The target is 2-oxo-4-hydroxy-4-carboxy-5-ureidoimidazoline decarboxylase from Pseudomonadota.

Target sequence: MTSVKFRVPPNKMNEVQFIETFGGIYEHSPWVAAAVWGQGVDEADADINAFAARMAAVVRAAGHARQRALVEAHPDLAGKAAARGDLTASSSAEQQSAGLDNCSAEEYAEFQACNTAYWEKFGFPFVMAVKNSSSPEILAAFKACLLNNPDQELIRALLEIDKIALIRLMELRTPEGTGEGEKE

Starting binder sequence: ESREARRLRRALRRLKRRSKNKRVRLAADYYLEILDEIDRAGFSEDQLAEYYFYISQAISYLRRDQ

Folding the sequences together gives this model.
Amino acid sequence: MTSVKFRVPPNKMNEVQFIETFGGIYEHSPWVAAAVWGQGVDEADADINAFAARMAAVVRAAGHARQRALVEAHPDLAGKAAARGDLTASSSAEQQSAGLDNCSAEEYAEFQACNTAYWEKFGFPFVMAVKNSSSPEILAAFKACLLNNPDQELIRALLEIDKIALIRLMELRTPEGTGEGEKE
Amino acid sequence: ESREARRLRRALRRLKRRSKNKRVRLAADYYLEILDEIDRAGFSEDQLAEYYFYISQAISYLRRDQ
């Protein structure tokens, strides 16, 4: 693994650029990026992994109402919005990477049943960072998580949202993830 | 506290003390709080193992910017 730095360091951005770049990292929740900006950005924020933890800490400090709203803003996996093409580019690419845009009729029906049961039990969607996962692996995780209690699922969902955020932030790295220090 | 959790805490405390990057030190604090939260939440051993792996990977990445 190599050092992972942003192609454009956050401290070289103005506020407009910063919000345009980072405002969509947390699904429909630009307030996370706005809070980081308000706290101040400097050259130490060039490290993607450290910056990701900074955004995650904002979410952790925000209280239950904002945390639930963030979870509720995520689309269902293999849901009706995905079938209609109504996902953001990031969400669409993420589900496509797991093959969720090409489910069989049987798989789609199974995902709808799971999505319905999960919403009914918890009042928010099932969230999972699905990059490099297969349909069967995702369904197995879905069913295991249906057995958890509501407090566990809120904690788990927020951690998965942090994983998704890191994947999105990694798209802003130097190409191929090469070490920035080696370009000097 | 499990053996794996103790190992992760030691690694995170080392990053907090020794990293020259203030954001890495703050990230280490964040992951220490996450460990406390998941240890209290009552997750199964399999689910805990997944979170320990995730945190272990985070530590690996944070070390590379030292």
């Amino acid at each position: 693994m190599t050092s992972v730095k942003f192609r454009v360091p956050p401290n070289k951005m103005n506020e407009v650029q910063f919000i345009e770049t980072f405002g969509g990292i947390y699904e429909h929740s630009p307030w996370v990026a706005a809070a980081v900006w308000g706290q101040g950005v400097d050259e130490a924020d060039a490290d993607i992994n450290a910056f990701a933890a900074r955004m995650a800490a904002v979410v952790r400090a925000a209280g239950h109402a904002r945390q639930r709203a963030l979870v509720e803003a995520h689309p269902d996996l293999a849901g009706k919005a995905a079938a209609r093409g109504d996902l953001t580019a990031s969400s669409s690419a993420e589900q496509q990477s797991a093959g969720l845009d090409n489910c069989s009729a049987e798989e789609y029906a199974e995902f709808q049943a799971c999505n319905t049961a999960y919403w009914e039990k918890f009042g928010f969607p099932f969230v999972m960072a699905v990059k490099n996962s297969s349909s069967p692996e995702i369904l197995a995780a879905f069913k295991a998580c249906l057995l958890n209690n509501p407090d566990q699922e809120l904690i788990r969902a927020l951690l998965e949202i942090d994983k998704i955020a890191l994947i999105r932030l990694m798209e802003l790295r130097t190409p191929e993830g090469t070490g920035e220090g080696e370009k000097e | 506290e499990s053996r794996e959790a103790r190992r992760l805490r030691r690694a995170l405390r080392r990053l907090k003390r020794r990293s020259k990057n203030k954001r890495v030190r703050l990230a280490a604090d964040y992951y220490l709080e996450i460990l406390d939260e998941i240890d209290r939440a009552g997750f199964s051993e399999d689910q805990l193992a997944e979170y320990y792996f995730y945190i272990s990977q985070a530590i690996s990445y944070l070390r590379r910017d030292q």

All structures and binding effects described here were predicted by computation, and none was measured.

## Variant 1: F43W

For F43W, the model expected binding to fall sharply. In the starting design, which served as the first reference, binder loop residue F43 rested against the target's Q152, I155 and R156. With tryptophan there, the binder could not be placed reliably, so there were no new contacts to interpret. The larger ring may not have fitted the space that phenylalanine occupied. F43 stayed.

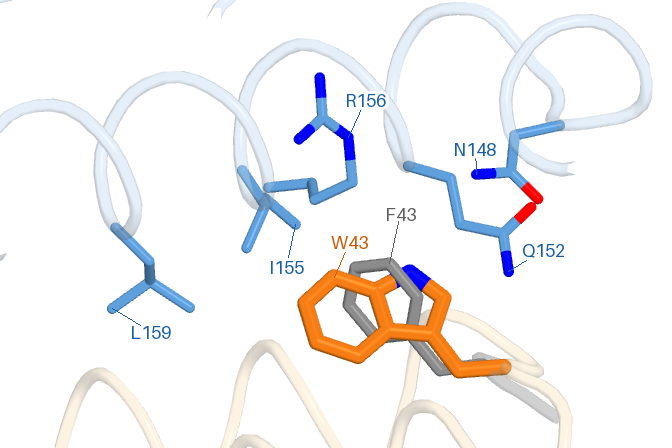
F43W near target Q152, I155 and R156, with the old side chain in gray, the new one in orange and target residues in blue. These views use one predicted model apiece and draw its polar contacts as dashes; the text counts only contacts that most of the models share.

## Variant 2: E33A

Next came E33A, and predicted binding was enhanced by it. E33, in the binder's second helix, had formed a salt bridge with target R60, whereas alanine made no lasting contact. The contacts alone did not explain the gain. An exposed salt bridge can contribute little, though, and alanine favors helices, so it may have steadied the binder. This variant became the reference.

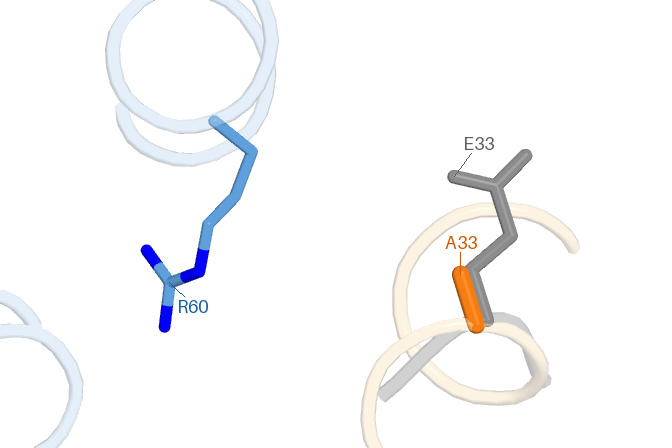
E33A beside target R60.

## Variant 3: Y54F and R64K

The combined effect of Y54F and R64K on predicted binding was neutral. In the third helix, Y54 had lain against target K163, and phenylalanine kept that contact while also reaching L166. In the binder's tail, R64 had leaned on target M1, while lysine only grazed M1 and S3. Small opposing effects could have cancelled, or neither mutation mattered much. Neither was kept.

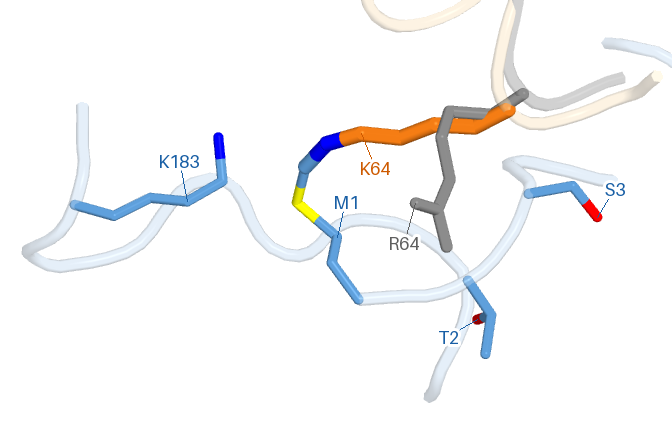
R64K near target M1, T2 and S3.

## Variant 4: Y54W

With Y54W, binding was expected to hold about level. Tryptophan retained the contact with target K163 and extended to D162. Elsewhere, binder Y30 lost touch with target A57, and binder Y51 with target R156. The bigger ring seemed to redistribute contacts without improving the overall fit, and the reference was unchanged.

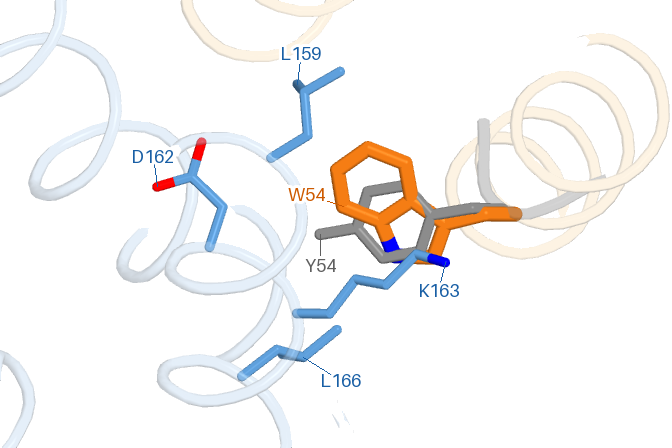
Y54W among target L159, D162, K163 and L166.

## Variant 5: Y30F

Y30F improved predicted binding. From the second helix, Y30 had covered target A53, A56, A57 and R60 and made a hydrogen bond to D162. Phenylalanine stayed against A56, A57 and R60 but had no hydroxyl for that bond. This alanine-rich patch plausibly suited a purely nonpolar ring, since a hydroxyl must shed water on burial and its hydrogen bond may not repay the cost. Y30F joined E33A in the reference.

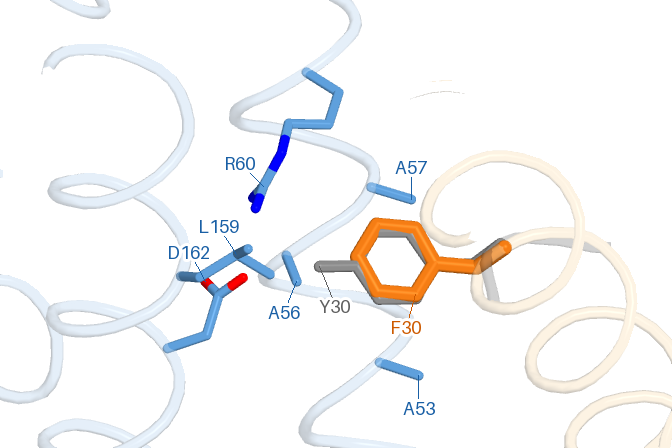
Y30F near target A53, A56, A57, R60 and D162.

## Variant 6: F30M

The effect of F30M on modelled binding was detrimental. Methionine touched target A53, A56 and A57 but gave up the contact with R60 that both aromatic residues had made. Being hydrophobic was apparently not enough here. A flat, rigid ring probably spanned the alanines and the arginine side chain better than a flexible chain could. F30 was retained.

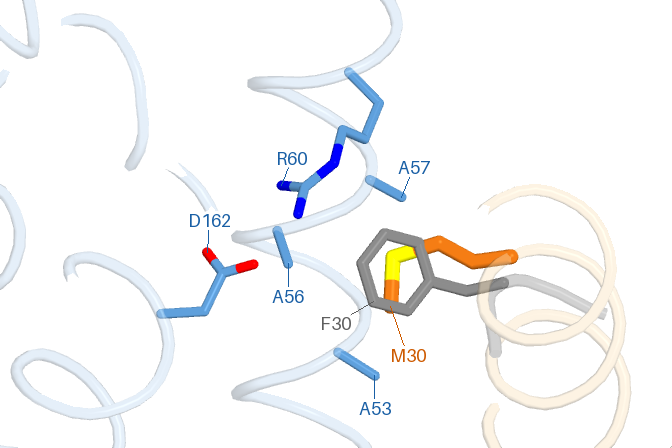
F30M facing target A53, A56, A57 and R60.

## Variant 7: Y51D

For Y51D, the model expected little change in binding. Y51, in the third helix, had contacted target R156 and L159 and hydrogen-bonded to E160. Aspartate still touched L159 and formed a salt bridge with K163, but it put a negative charge near E160.

Binder Y54 also gained target L166, while binder I34 and F43 lost their contacts with target L159 and R156, respectively. The new attraction may have roughly offset the repulsion and lost packing. The mutation was not adopted.

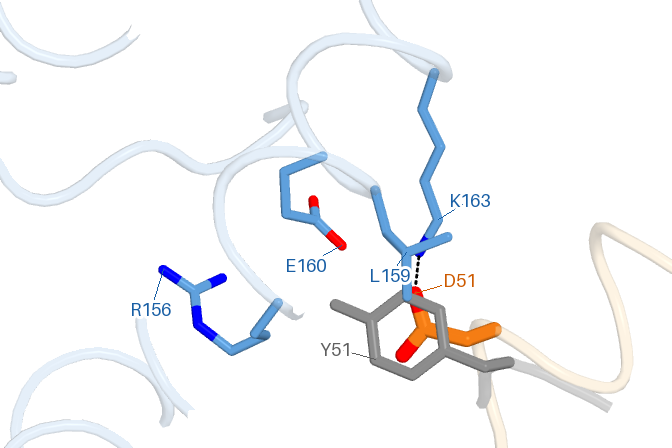
Y51D among target R156, L159, E160 and K163.

## Variant 8: K22Q and A27F

When K22Q and A27F were introduced together in the second helix, predicted binding was diminished. K22 had formed a salt bridge with target D42 and touched A44, and neutral glutamine maintained neither interaction. A27 had only brushed target A50 and A53, whereas phenylalanine pressed against N49 and A53. Binder L26 also picked up target R54.

The lost charge pair, crowding by the new ring, or both could have been responsible, and this variant could not separate them. Both mutations were dropped.

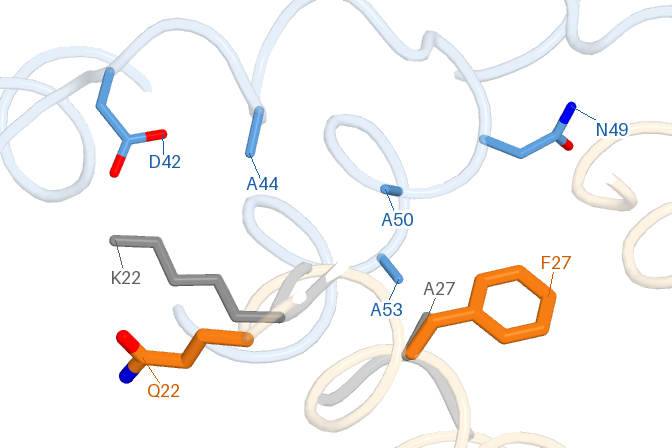
K22Q and A27F with target D42, A44, N49, A50 and A53.

## Variant 9: A58R and Y61E

The effect of A58R with Y61E on predicted binding was favorable. Both lay in the third helix. A58 had made no persistent contact, but arginine reached far enough to hydrogen-bond to target N49 and lie against L166. Y61 had touched target V4 and N49, and glutamate kept only the N49 contact. Elsewhere, binder Y31 met target A53, and binder D65 gained a hydrogen bond to the backbone of target S3.

Arginine's long aliphatic stem and polar tip looked well matched to a leucine and an asparagine. Glutamate one turn away might also have stabilized the helix by pairing with it. Neither mutation was tested alone, so the credit belonged to the pair, and both entered the reference.

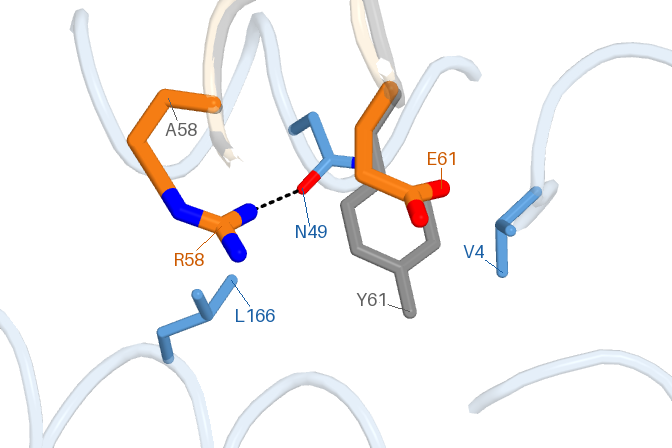
A58R and Y61E near target V4, N49 and L166.

## Variant 10: K16R and Y51D

K16R combined with Y51D left expected binding about where it was. Position 16, in the first helix, stayed out of regular contact with the target as either lysine or arginine. D51 again exchanged tyrosine's R156 contact and E160 hydrogen bond for a salt bridge with target K163, with its charge close to E160.

Binder Q47 gained a hydrogen bond to target N148, and binder Y54 reached target L166. Against that, binder F43 lost target R156, and binder R64 lost its hydrogen bond to the backbone of target T2. The trade appeared even, and the reference stood.

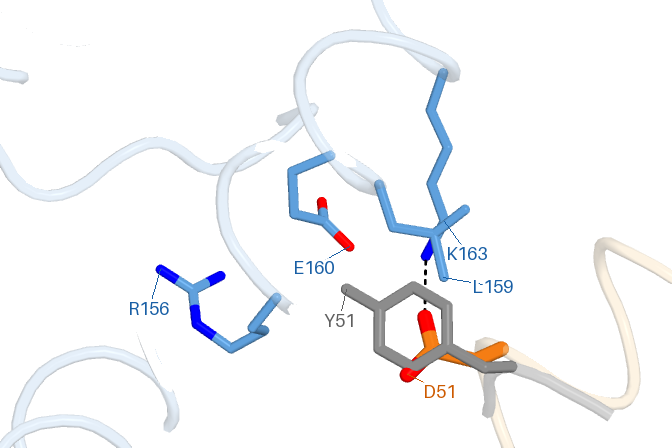
Y51D beside target R156, L159, E160 and K163.

## Variant 11: Y54W

Y54W was examined again, now alongside R58 and E61, and predicted binding was essentially unaffected. Tryptophan sat against target K163 just as tyrosine had, with no additional partner. Either ring could presumably cover the lysine's aliphatic stem, leaving little use for extra surface. Y54 remained.

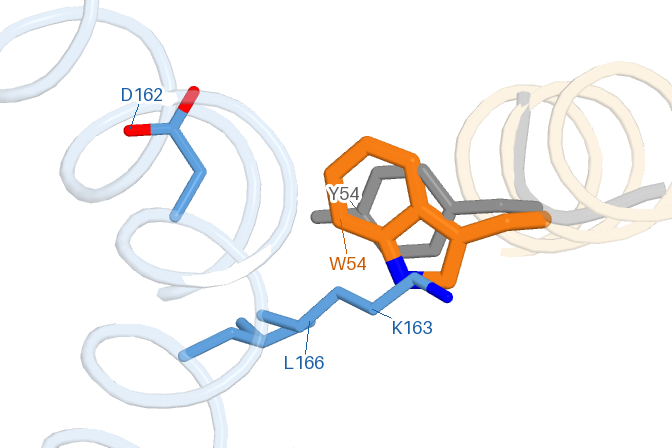
Y54W near target D162, K163 and L166.

## Variant 12: D65A

The effect of D65A on computed binding was neutral. In the binder's tail, D65 had touched target T2 and S3, hydrogen-bonded to S3 through both backbone and side chain, and formed a salt bridge with K5. It had also sat near the like-charged target D47. Alanine simply rested against D47, and binder R64 lost its hydrogen bond to target T2.

Relief of repulsion may have balanced the losses, or polar bonds between two chain ends may have been worth little. D65 was kept.

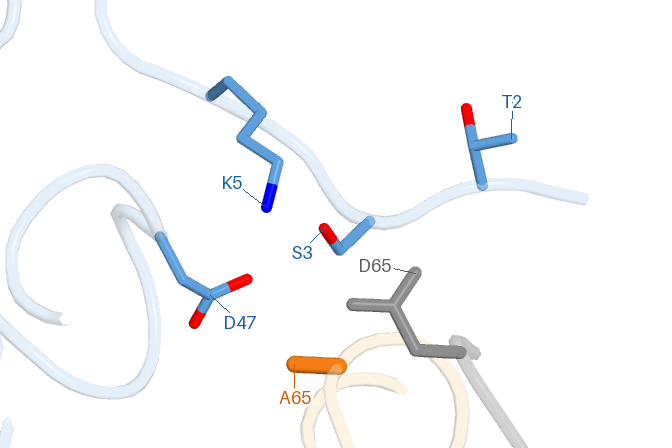
D65A among target T2, S3, K5 and D47.

## Variant 13: Y54W and R64K

For Y54W plus R64K, the model expected binding to hold. W54 added target D162 to the existing K163 contact. K64 replaced arginine's hydrogen bond to the backbone of target T2 with contacts along M1, T2 and S3. Both mutations preserved the general character of the side chain, which may explain the small response. Neither was carried forward.

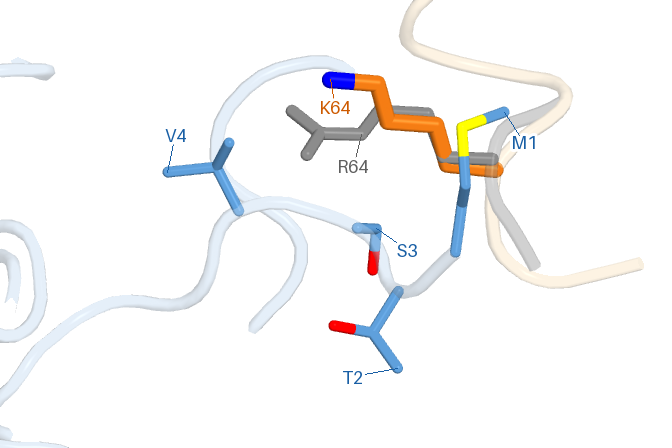
R64K alongside target M1, T2, S3 and V4.

## Variant 14: A27Y

Predicted binding was greatly diminished by A27Y. Where alanine had lightly met target A50 and A53, tyrosine lay against both and against N49. Other contacts disappeared, however. Binder R23 lost its hydrogen bond to the backbone of target G40 and its packing against D45, and binder Y31 lost target A53.

The ring probably acted as a wedge where the two proteins approached closely. This suggested that A27F had contributed to the decline in variant 8, although it did not clear K22Q. A27 stayed.

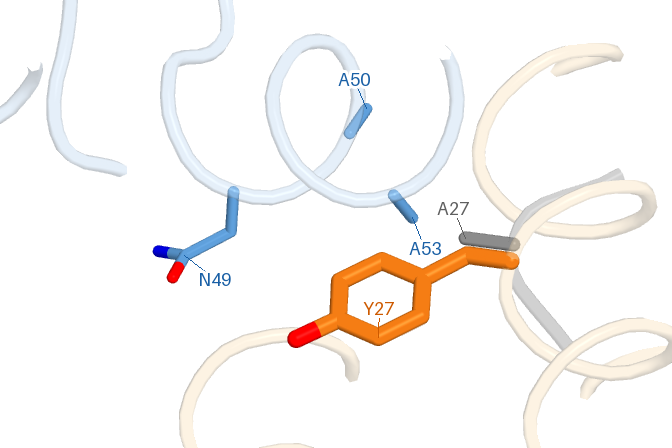
A27Y facing target N49, A50 and A53.

## Variant 15: R63V and R64K

Together, R63V and R64K had a neutral effect on modelled binding. Position 63, at the end of the third helix, did not engage the target consistently before or after. K64 again lay along target M1, T2 and S3 in place of arginine's backbone hydrogen bond. Neither arginine seemed essential, but with no gain the reference was unchanged.

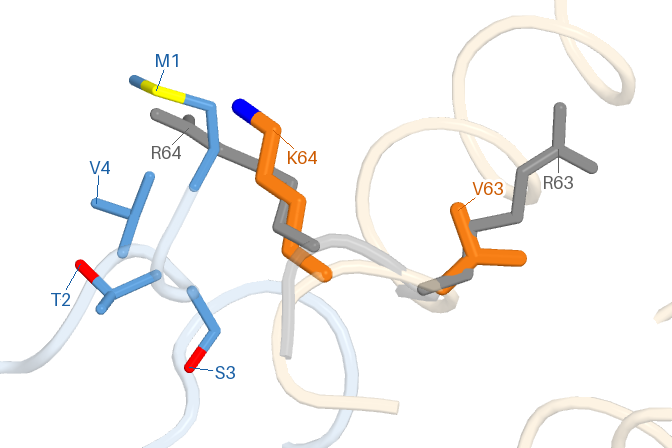
R63V and R64K near target M1, T2, S3 and V4.

## Variant 16: R64V

For R64V, binding was expected to stay about the same. Valine gave up the hydrogen bond to target T2 and touched M1, T2 and S3, much as lysine had. Since a short, uncharged residue did as well as the long basic ones, this tail position appeared to need neither reach nor positive charge. R64 was left in place.

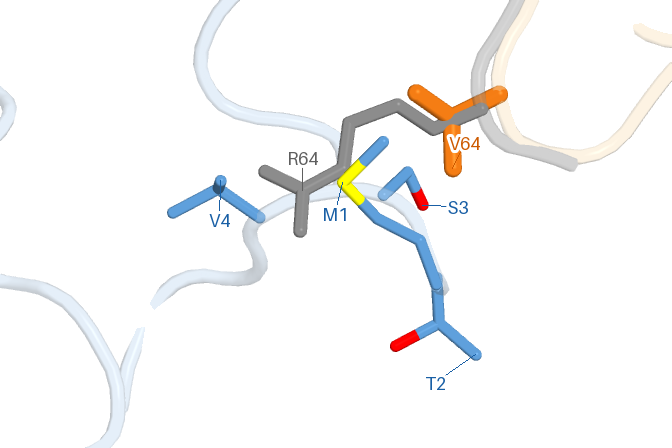
R64V beside target M1, T2, S3 and V4.

## Variant 17: Y51D

Y51D was tested alone on the current reference, and predicted binding was largely unaffected. Aspartate again touched target L159 and paired with K163, while sitting near E160 without tyrosine's hydrogen bond. Binder Q47 gained hydrogen bonds to target N148 and Q152, and binder I34 reached target R60. Binder Y31 lost target A53, and binder F43 lost target R156. As before, the rearranged contacts seemed to balance out, and Y51 was retained.

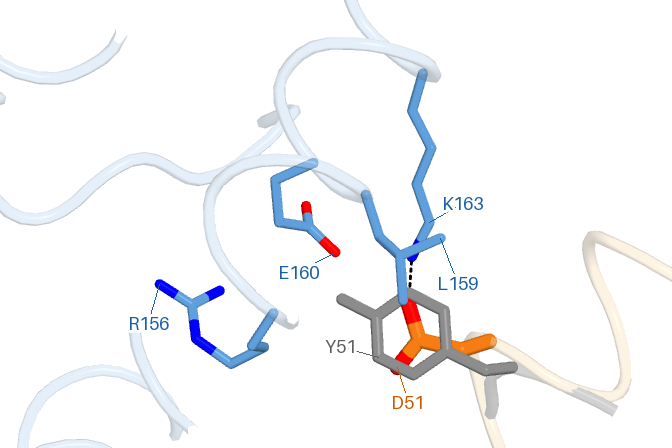
Y51D with target R156, L159, E160 and K163.

## The best design and what the target favored

The best design was variant 9, carrying Y30F, E33A, A58R and Y61E. It was predicted to bind far better than the starting design, and its interface was modelled with confidence.

Final binder sequence: ESREARRLRRALRRLKRRSKNKRVRLAADFYLAILDEIDRAGFSEDQLAEYYFYISQRISELRRDQ

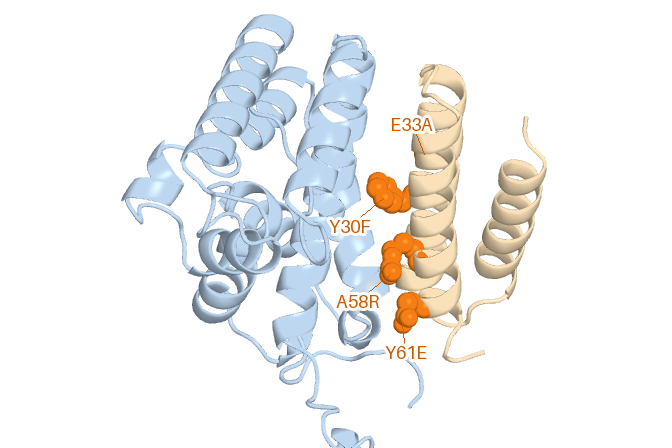
The final complex, with the target in pale blue, the binder in pale orange and the side chains that differ from the start as orange spheres.

The predictions favored closely fitting side chains over sheer contact area. At binder position 30, phenylalanine suited target A53, A56, A57 and R60 better than tyrosine or methionine did. Phenylalanine at 43 fitted against target Q152, I155 and R156, and position 27 did best as a small alanine. Alanine also beat glutamate at 33, despite losing a salt bridge. R58 and E61 were favored as a pair, with both meeting target N49 and the arginine reaching L166.

Binder K22 and R23 supplied positive charge to the target's acidic D42 and D45 patch, and binder I34 covered target L159, though none was tested individually. Position 51 accepted tyrosine or aspartate, 54 accepted each aromatic residue tried, and the substitutions at 16 and 63 to 65 made little predicted difference. The predictions argued against a bulky ring at 27, tryptophan at 43 and methionine at 30, and gave some reason for caution about removing the charge at 22.